Side-chain swaps in a minibinder against an anti-sigma B factor antagonist

The target is an anti-sigma B factor antagonist from Pseudomonadota.

Target sequence: MSTSPLRIEGELTIYRAAELKDTLLAAVAANDTLEIDLSAVEEFDTAGVQLLMLAKRAATATGHTLRLTGHSAPVLDVFELLDLSQHFGDPIVLPA

Starting binder sequence: SARERMQGVIKTLEENPDFHFELLDAVFNGSEGELSEEEKKEILKSLLKFQRDIMSEARQVKRDARQQ

The two are predicted to dock like this:
């Protein structure tokens, strides 16, 4: 099975979280490994964090894997503040 | 400790997403039982306050850790 990354573009925030939830959960259910590409995320907030937490939980509950990649600067700002790198466990490439 | 305080913040985020997403569905996608526009505004206002409070607490944890 080939897996293609799911790229989130623009806002990963409270204003889009409900819209994105169904898409992410369907993708988690459909893929043994779902890669989420965060490189085009321009705005990120705690609702975005909670959405990623729901997706991770859903993946774990079904024996699937969620991988986060490409963390953009807005995503990194929140991840660094909240110490989320260890919580999700994905390697993060930091700017030099 | 700062680590324990931040873990508490993260736990708060982890414990509320089902409820918060039910509310967000009601606000943005429409819900069974149909909310008034005023009710939608108040719910969104409350969730935005939750976000600000979480971020404020996280920043305070980091500031306090730097002073110790």

None of these binders has been made or tested, so every structure and binding effect here is a prediction.

The first candidate combines D18N and K62Y and is predicted to bind more weakly than the starting design. Binder Asp18 and Lys62 form salt bridges with target Arg57 and Asp83, respectively. Asn18 only grazes target Leu54, while Tyr62 stays against target Leu81 and hydrogen bonds to Glu80. Losing two charge pairs is the likely cost, though their shares cannot be separated.

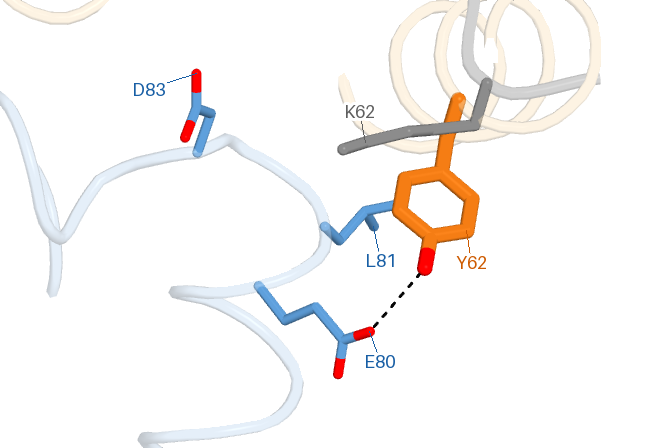
K62Y near target Glu80, Leu81 and Asp83, with the old side chain in gray, the new one in orange and target residues in blue. Here and below, any dashes link polar atoms that lie close in one sampled model; a bond that most other predictions lack is treated as absent in the text.

L48E leaves predicted binding about the same. The binder's leucine rests on target Ile14, whereas the glutamate hydrogen bonds to neighboring Tyr15. The polar contact may make up for the lost hydrophobic one, but the starting sequence remains the best design so far.

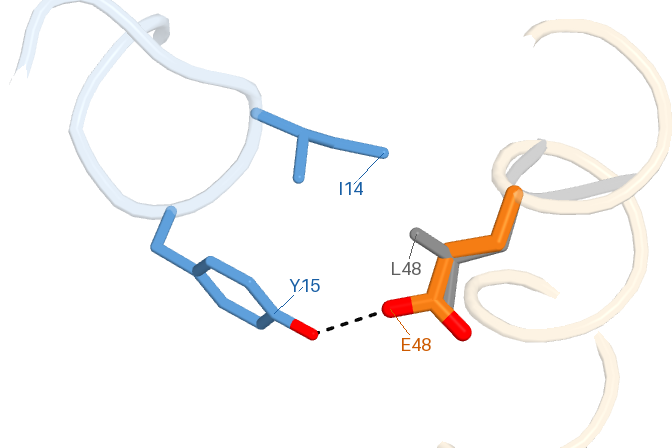
L48E beside target Ile14 and Tyr15.

With M55L, the modelled complex is about as stable as before. Binder Met55 reaches target Thr46 and Leu81, and the shorter leucine keeps only Thr46. That loss appears tolerable, but the swap is not adopted.

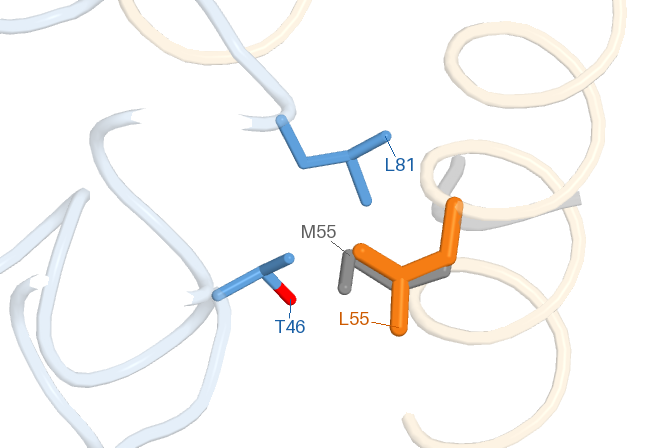
M55L with target Thr46 and Leu81.

Together, D25S and L44Y are predicted to destabilize the complex greatly. Binder Ser25 cannot keep the aspartate's salt bridge to target Lys21 and just brushes Ala18. Binder Tyr44 lies against target Tyr15, where the leucine covered Ile14. Either the missing charge or the bulkier ring could be responsible.

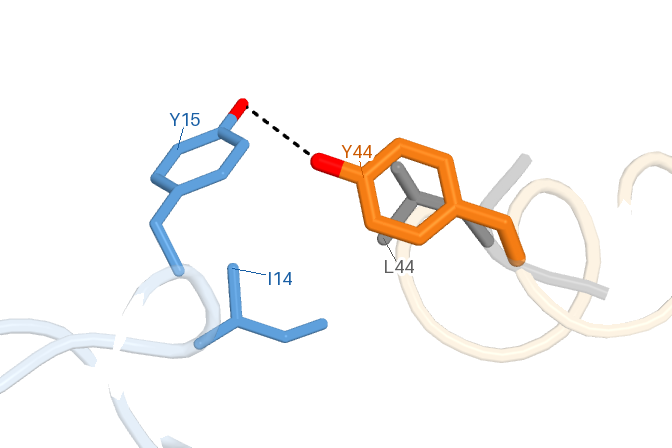
L44Y near target Ile14 and Tyr15.

A58Q is predicted to bind much more weakly. Binder Ala58 sits against target Leu81, and with glutamine there the complex has no reliable modelled arrangement. There are no new contacts to interpret, but a reasonable inference is that the spot has room only for a small side chain.

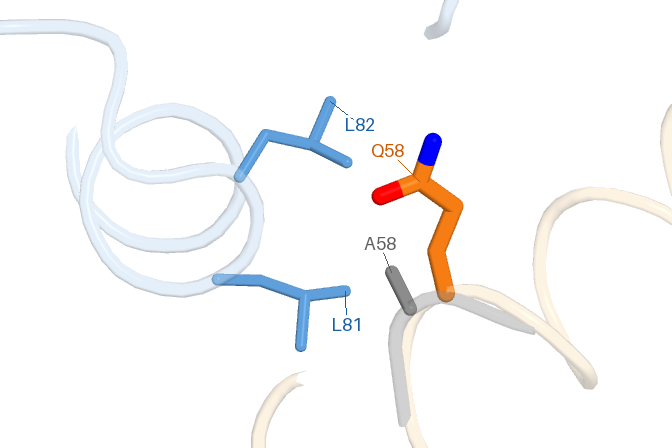
A58Q laid onto the earlier design's pose, near target Leu81 and Leu82.

The candidate with E14D and R59S shows no real change in predicted binding. Binder Glu14 touches target Met53 and hydrogen bonds to His87. Aspartate keeps Met53 and trades His87 for a salt bridge with target Arg57, a plausibly even exchange. Binder Ser59 retains little of the arginine's contact with target Leu81. Neither swap is kept.

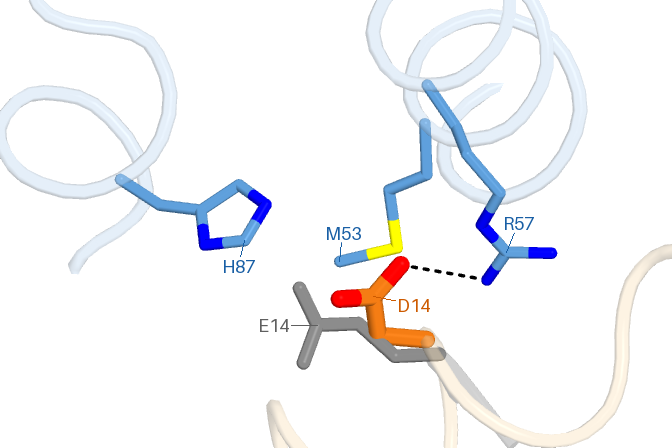
E14D among target Met53, Arg57 and His87.

On its own, K62S is predicted to destabilize the complex. The binder's lysine lies along target Leu81 and pairs with Asp83, while serine hardly reaches Leu81 and has no charge. Tyrosine here also loses the salt bridge in a candidate predicted to be weaker, which suggests that the positive charge matters.

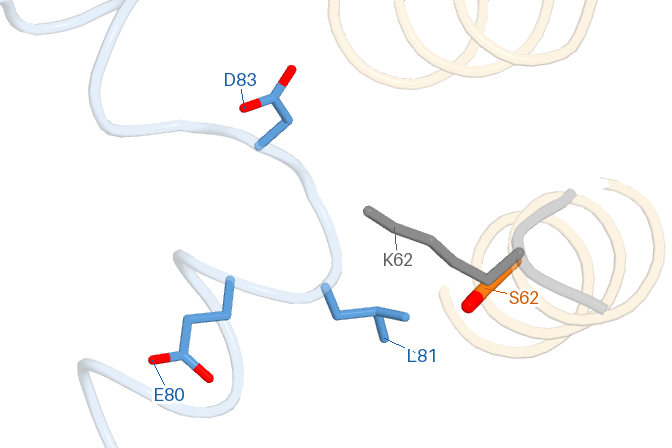
K62S near target Glu80, Leu81 and Asp83.

Predicted binding becomes far weaker with Q51V. Binder Gln51 contacts target Ile14 and Asp45 and hydrogen bonds to Asp45 and Thr46. Valine still touches Asp45 but offers no side-chain hydrogen bonds. Putting a nonpolar group against that carboxylate in place of a polar partner probably explains much of the drop.

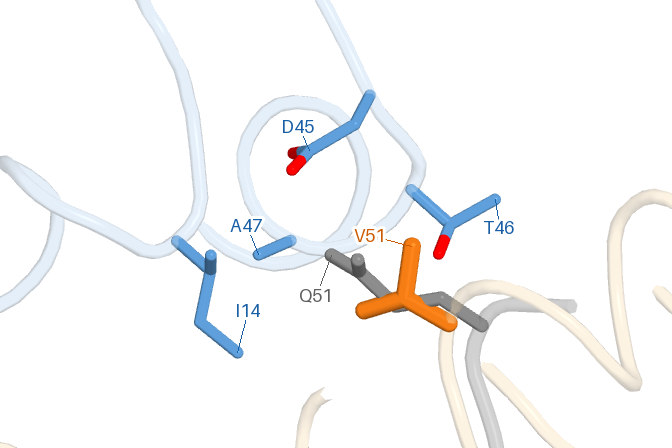
Q51V with target Ile14, Asp45, Thr46 and Ala47.

Pairing L24F with L48V is predicted to destabilize the complex severely. Both binder leucines rest on target Ile14. Phe24 keeps that contact and adds target Tyr15, while Val48 only skims Tyr15. The binder also loses its Asp18 salt bridge to target Arg57 and its Gln51 hydrogen bond to target Thr46. Since L48E gives up Ile14 harmlessly, the ring at 24 is a suspect, though the swaps are not separated.

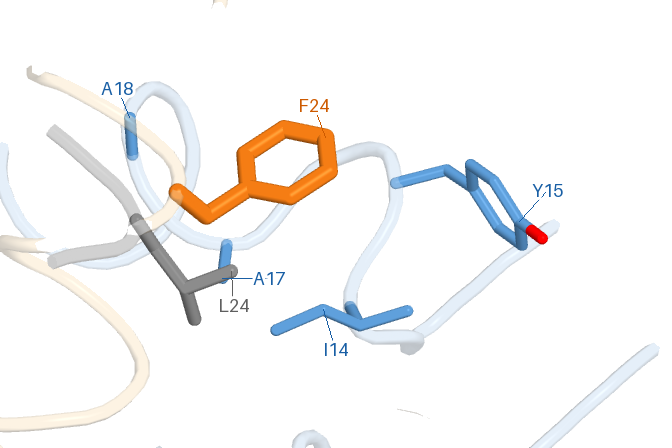
L24F near target Ile14, Tyr15, Ala17 and Ala18.

The candidate carrying F21L and F28Q is expected to bind more weakly. Binder Phe21 spans target Ala17, Lys21, Gln50, Leu51 and Leu54, but leucine reaches only Leu51 and Leu54. Binder Gln28 gives up the phenylalanine's contact with target Tyr15 and hydrogen bonds to the backbone of Ile14, Ala17 and Ala18. Those bonds apparently do not repay the packing lost across the two sites.

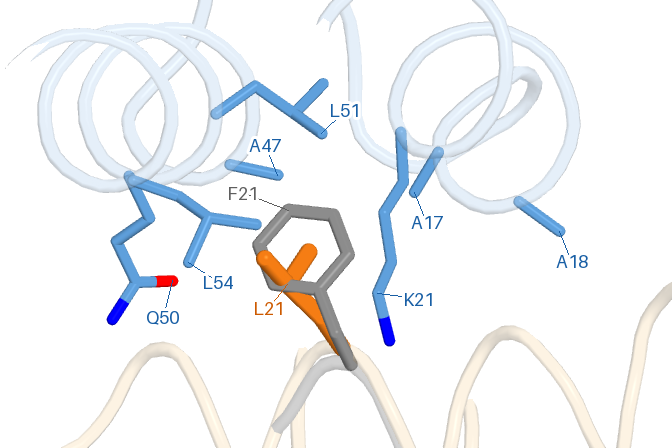
F21L among target Ala17, Ala18, Lys21, Ala47, Gln50, Leu51 and Leu54.

L13F is predicted to bind far more weakly. Binder Leu13 nestles against target Thr46, Gln50 and Met53, and phenylalanine adds Val49 and Leu82. However, binder Glu14 comes away from target Met53, and binder Ile54 from target Thr46. The ring may be wedging its neighbors off the surface, so touching more residues need not mean a better fit.

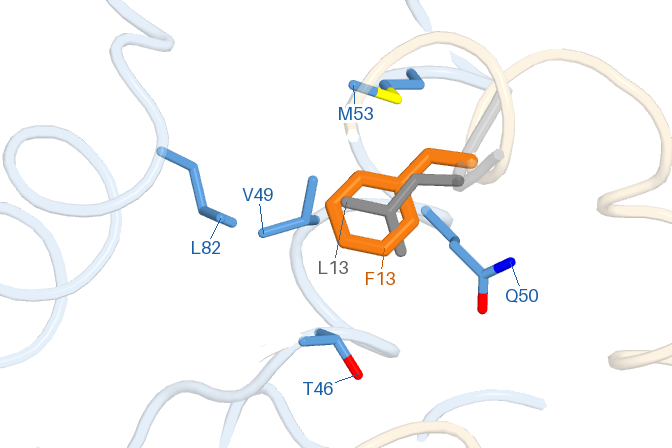
L13F with target Thr46, Val49, Gln50, Met53 and Leu82.

F21M together with M55F is predicted to stabilize the complex. Flexible binder Met21 keeps all the phenylalanine's partners and adds target Ala47. Binder Phe55 holds on to target Thr46 and Leu81 and extends to Asp45 and Val78. Binder Gln51 loses its hydrogen bond to target Thr46 but keeps the one to Asp45. Fuller packing may explain the gain, although neither swap can be credited alone. This becomes the best design so far, and both swaps carry forward.

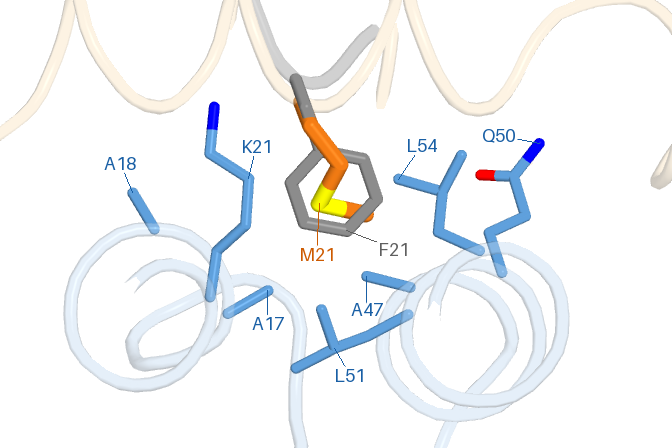
F21M among target Ala17, Ala18, Lys21, Ala47, Gln50, Leu51 and Leu54.

Adding E14K and A58R is predicted to destabilize the complex sharply. Binder Glu14 normally meets target Met53, His87 and Arg57, and binder Ala58 meets target Leu81, but this candidate has no dependable pose. Lysine near the target's arginine could be unfavorable, yet A58Q suggests that enlarging position 58 may be enough by itself.

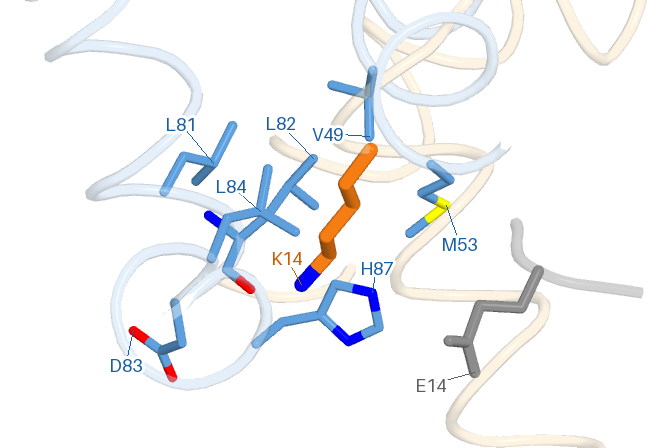
E14K laid onto the earlier design's pose, with target residues including Met53, Asp83 and His87.

L24F combined with A58E is also predicted to bind much more weakly. The swaps replace the binder leucine on target Ile14 and the alanine on target Leu81, and again the binder cannot be placed with confidence. Neutral, positive and negative replacements at 58 all coincide with this result, pointing to size more than charge, though Phe24 may contribute.

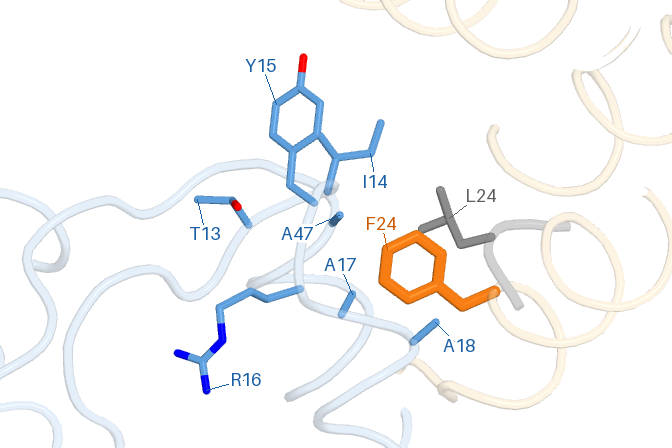
L24F laid onto the earlier design's pose, near target Thr13 through Ala18 and Ala47.

With P17I, the binder is predicted to bind more tightly. Binder Pro17 touches target Gln50 and Leu54, and isoleucine keeps both while adding Met53, although binder Met21 slips off Leu54. Better coverage of this hydrophobic patch is a likely reason, and removing a proline may also favor the binder's first helix. The swap joins F21M and M55F in the best design so far.

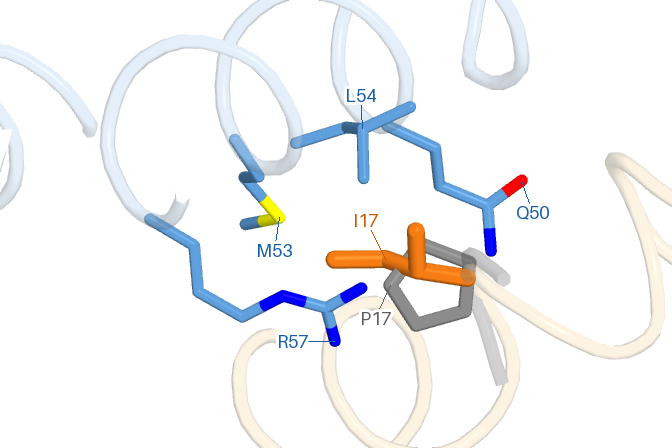
P17I with target Gln50, Met53, Leu54 and Arg57.

L47M makes no appreciable difference to predicted stability. Binder Leu47 now rests on target Ile14, and methionine does the same. Either hydrophobic side chain seems adequate, and leucine stays.

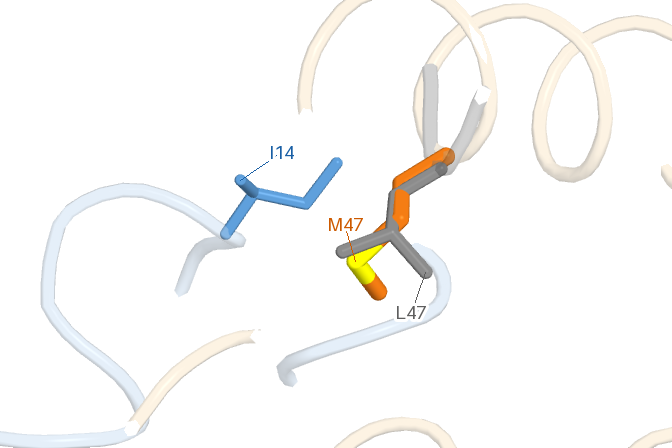
L47M beside target Ile14.

For M6I with I10L, predicted binding is essentially unchanged. Binder Ile6 keeps the methionine's contacts with target Leu82 and Asp83. Binder Leu10 stays on target Leu84 and exchanges His87 for Met53, while binder Glu14 loses its hydrogen bond to target His87. This end of the helix seems to accept similar hydrophobic residues, and neither swap is retained.

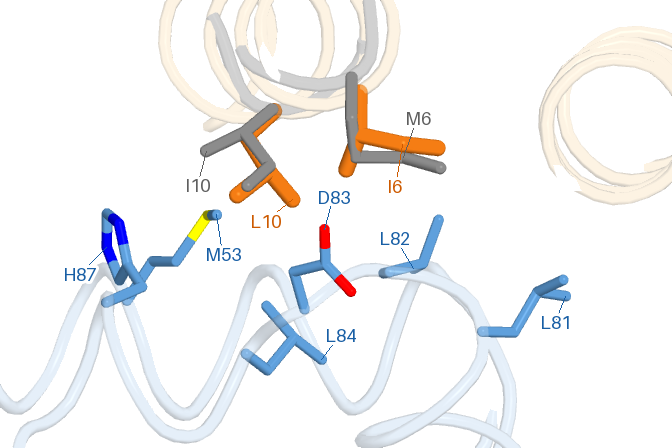
M6I and I10L near target Met53, Leu81, Leu82, Asp83, Leu84 and His87.

M21F and F55M, which restore the original residues while keeping binder Ile17, are predicted to bind about as tightly as the best design so far. Binder Phe21 regains target Leu54, binder Met55 gives up target Asp45 and Val78, and binder Gln51 recovers its hydrogen bond to target Thr46. These changes may offset one another, so the earlier advantage of Met21 with Phe55 is not evident alongside Ile17. The reversal is not adopted.

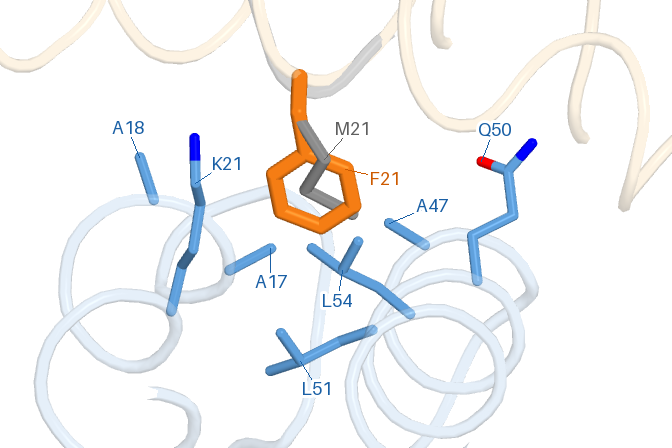
M21F among target Ala17, Ala18, Lys21, Ala47, Gln50, Leu51 and Leu54.

The best design overall carries P17I, F21M and M55F. It has a confidently modelled interface and is predicted to bind much more tightly than the starting design.

Final binder sequence: SARERMQGVIKTLEENIDFHMELLDAVFNGSEGELSEEEKKEILKSLLKFQRDIFSEARQVKRDARQQ

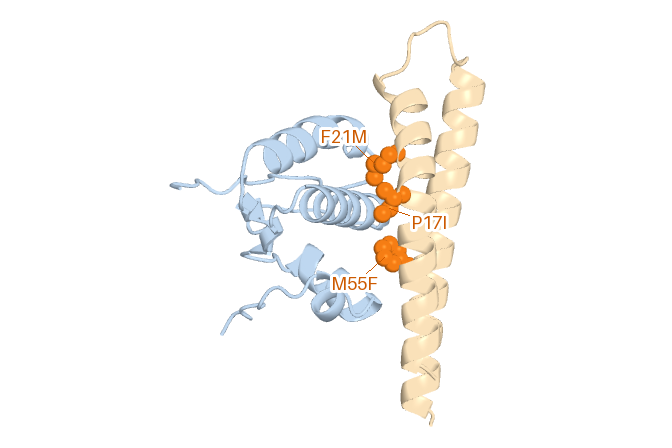
The final complex, with the target in pale blue, the binder in pale orange and side chains that differ from the start as orange spheres.

Against this target, the predictions favor well-fitted hydrophobic side chains along both binder helices. On the first, that means leucine at 13 and isoleucine at 17 over the target surface around Gln50, Met53 and Leu54, with methionine or phenylalanine at 21 reaching toward Ala17 and Leu51. On the second, phenylalanine or methionine at 55 covers target Thr46 and Leu81, and a small alanine at 58 fits against Leu81. Binder positions 6, 10, 47 and 48 appear more forgiving.

The favored polar anchors are binder Gln51, hydrogen bonded to target Asp45, and binder Lys62, paired with target Asp83. Binder Asp18 and Asp25, opposite target Arg57 and Lys21, also look worth keeping, as do binder Leu24, Phe28 and Leu44 around target Ile14 and Tyr15, though that evidence comes only from paired swaps. The predictions argue most clearly against a long side chain at 58, phenylalanine at 13, valine at 51 and removing the positive charge at 62.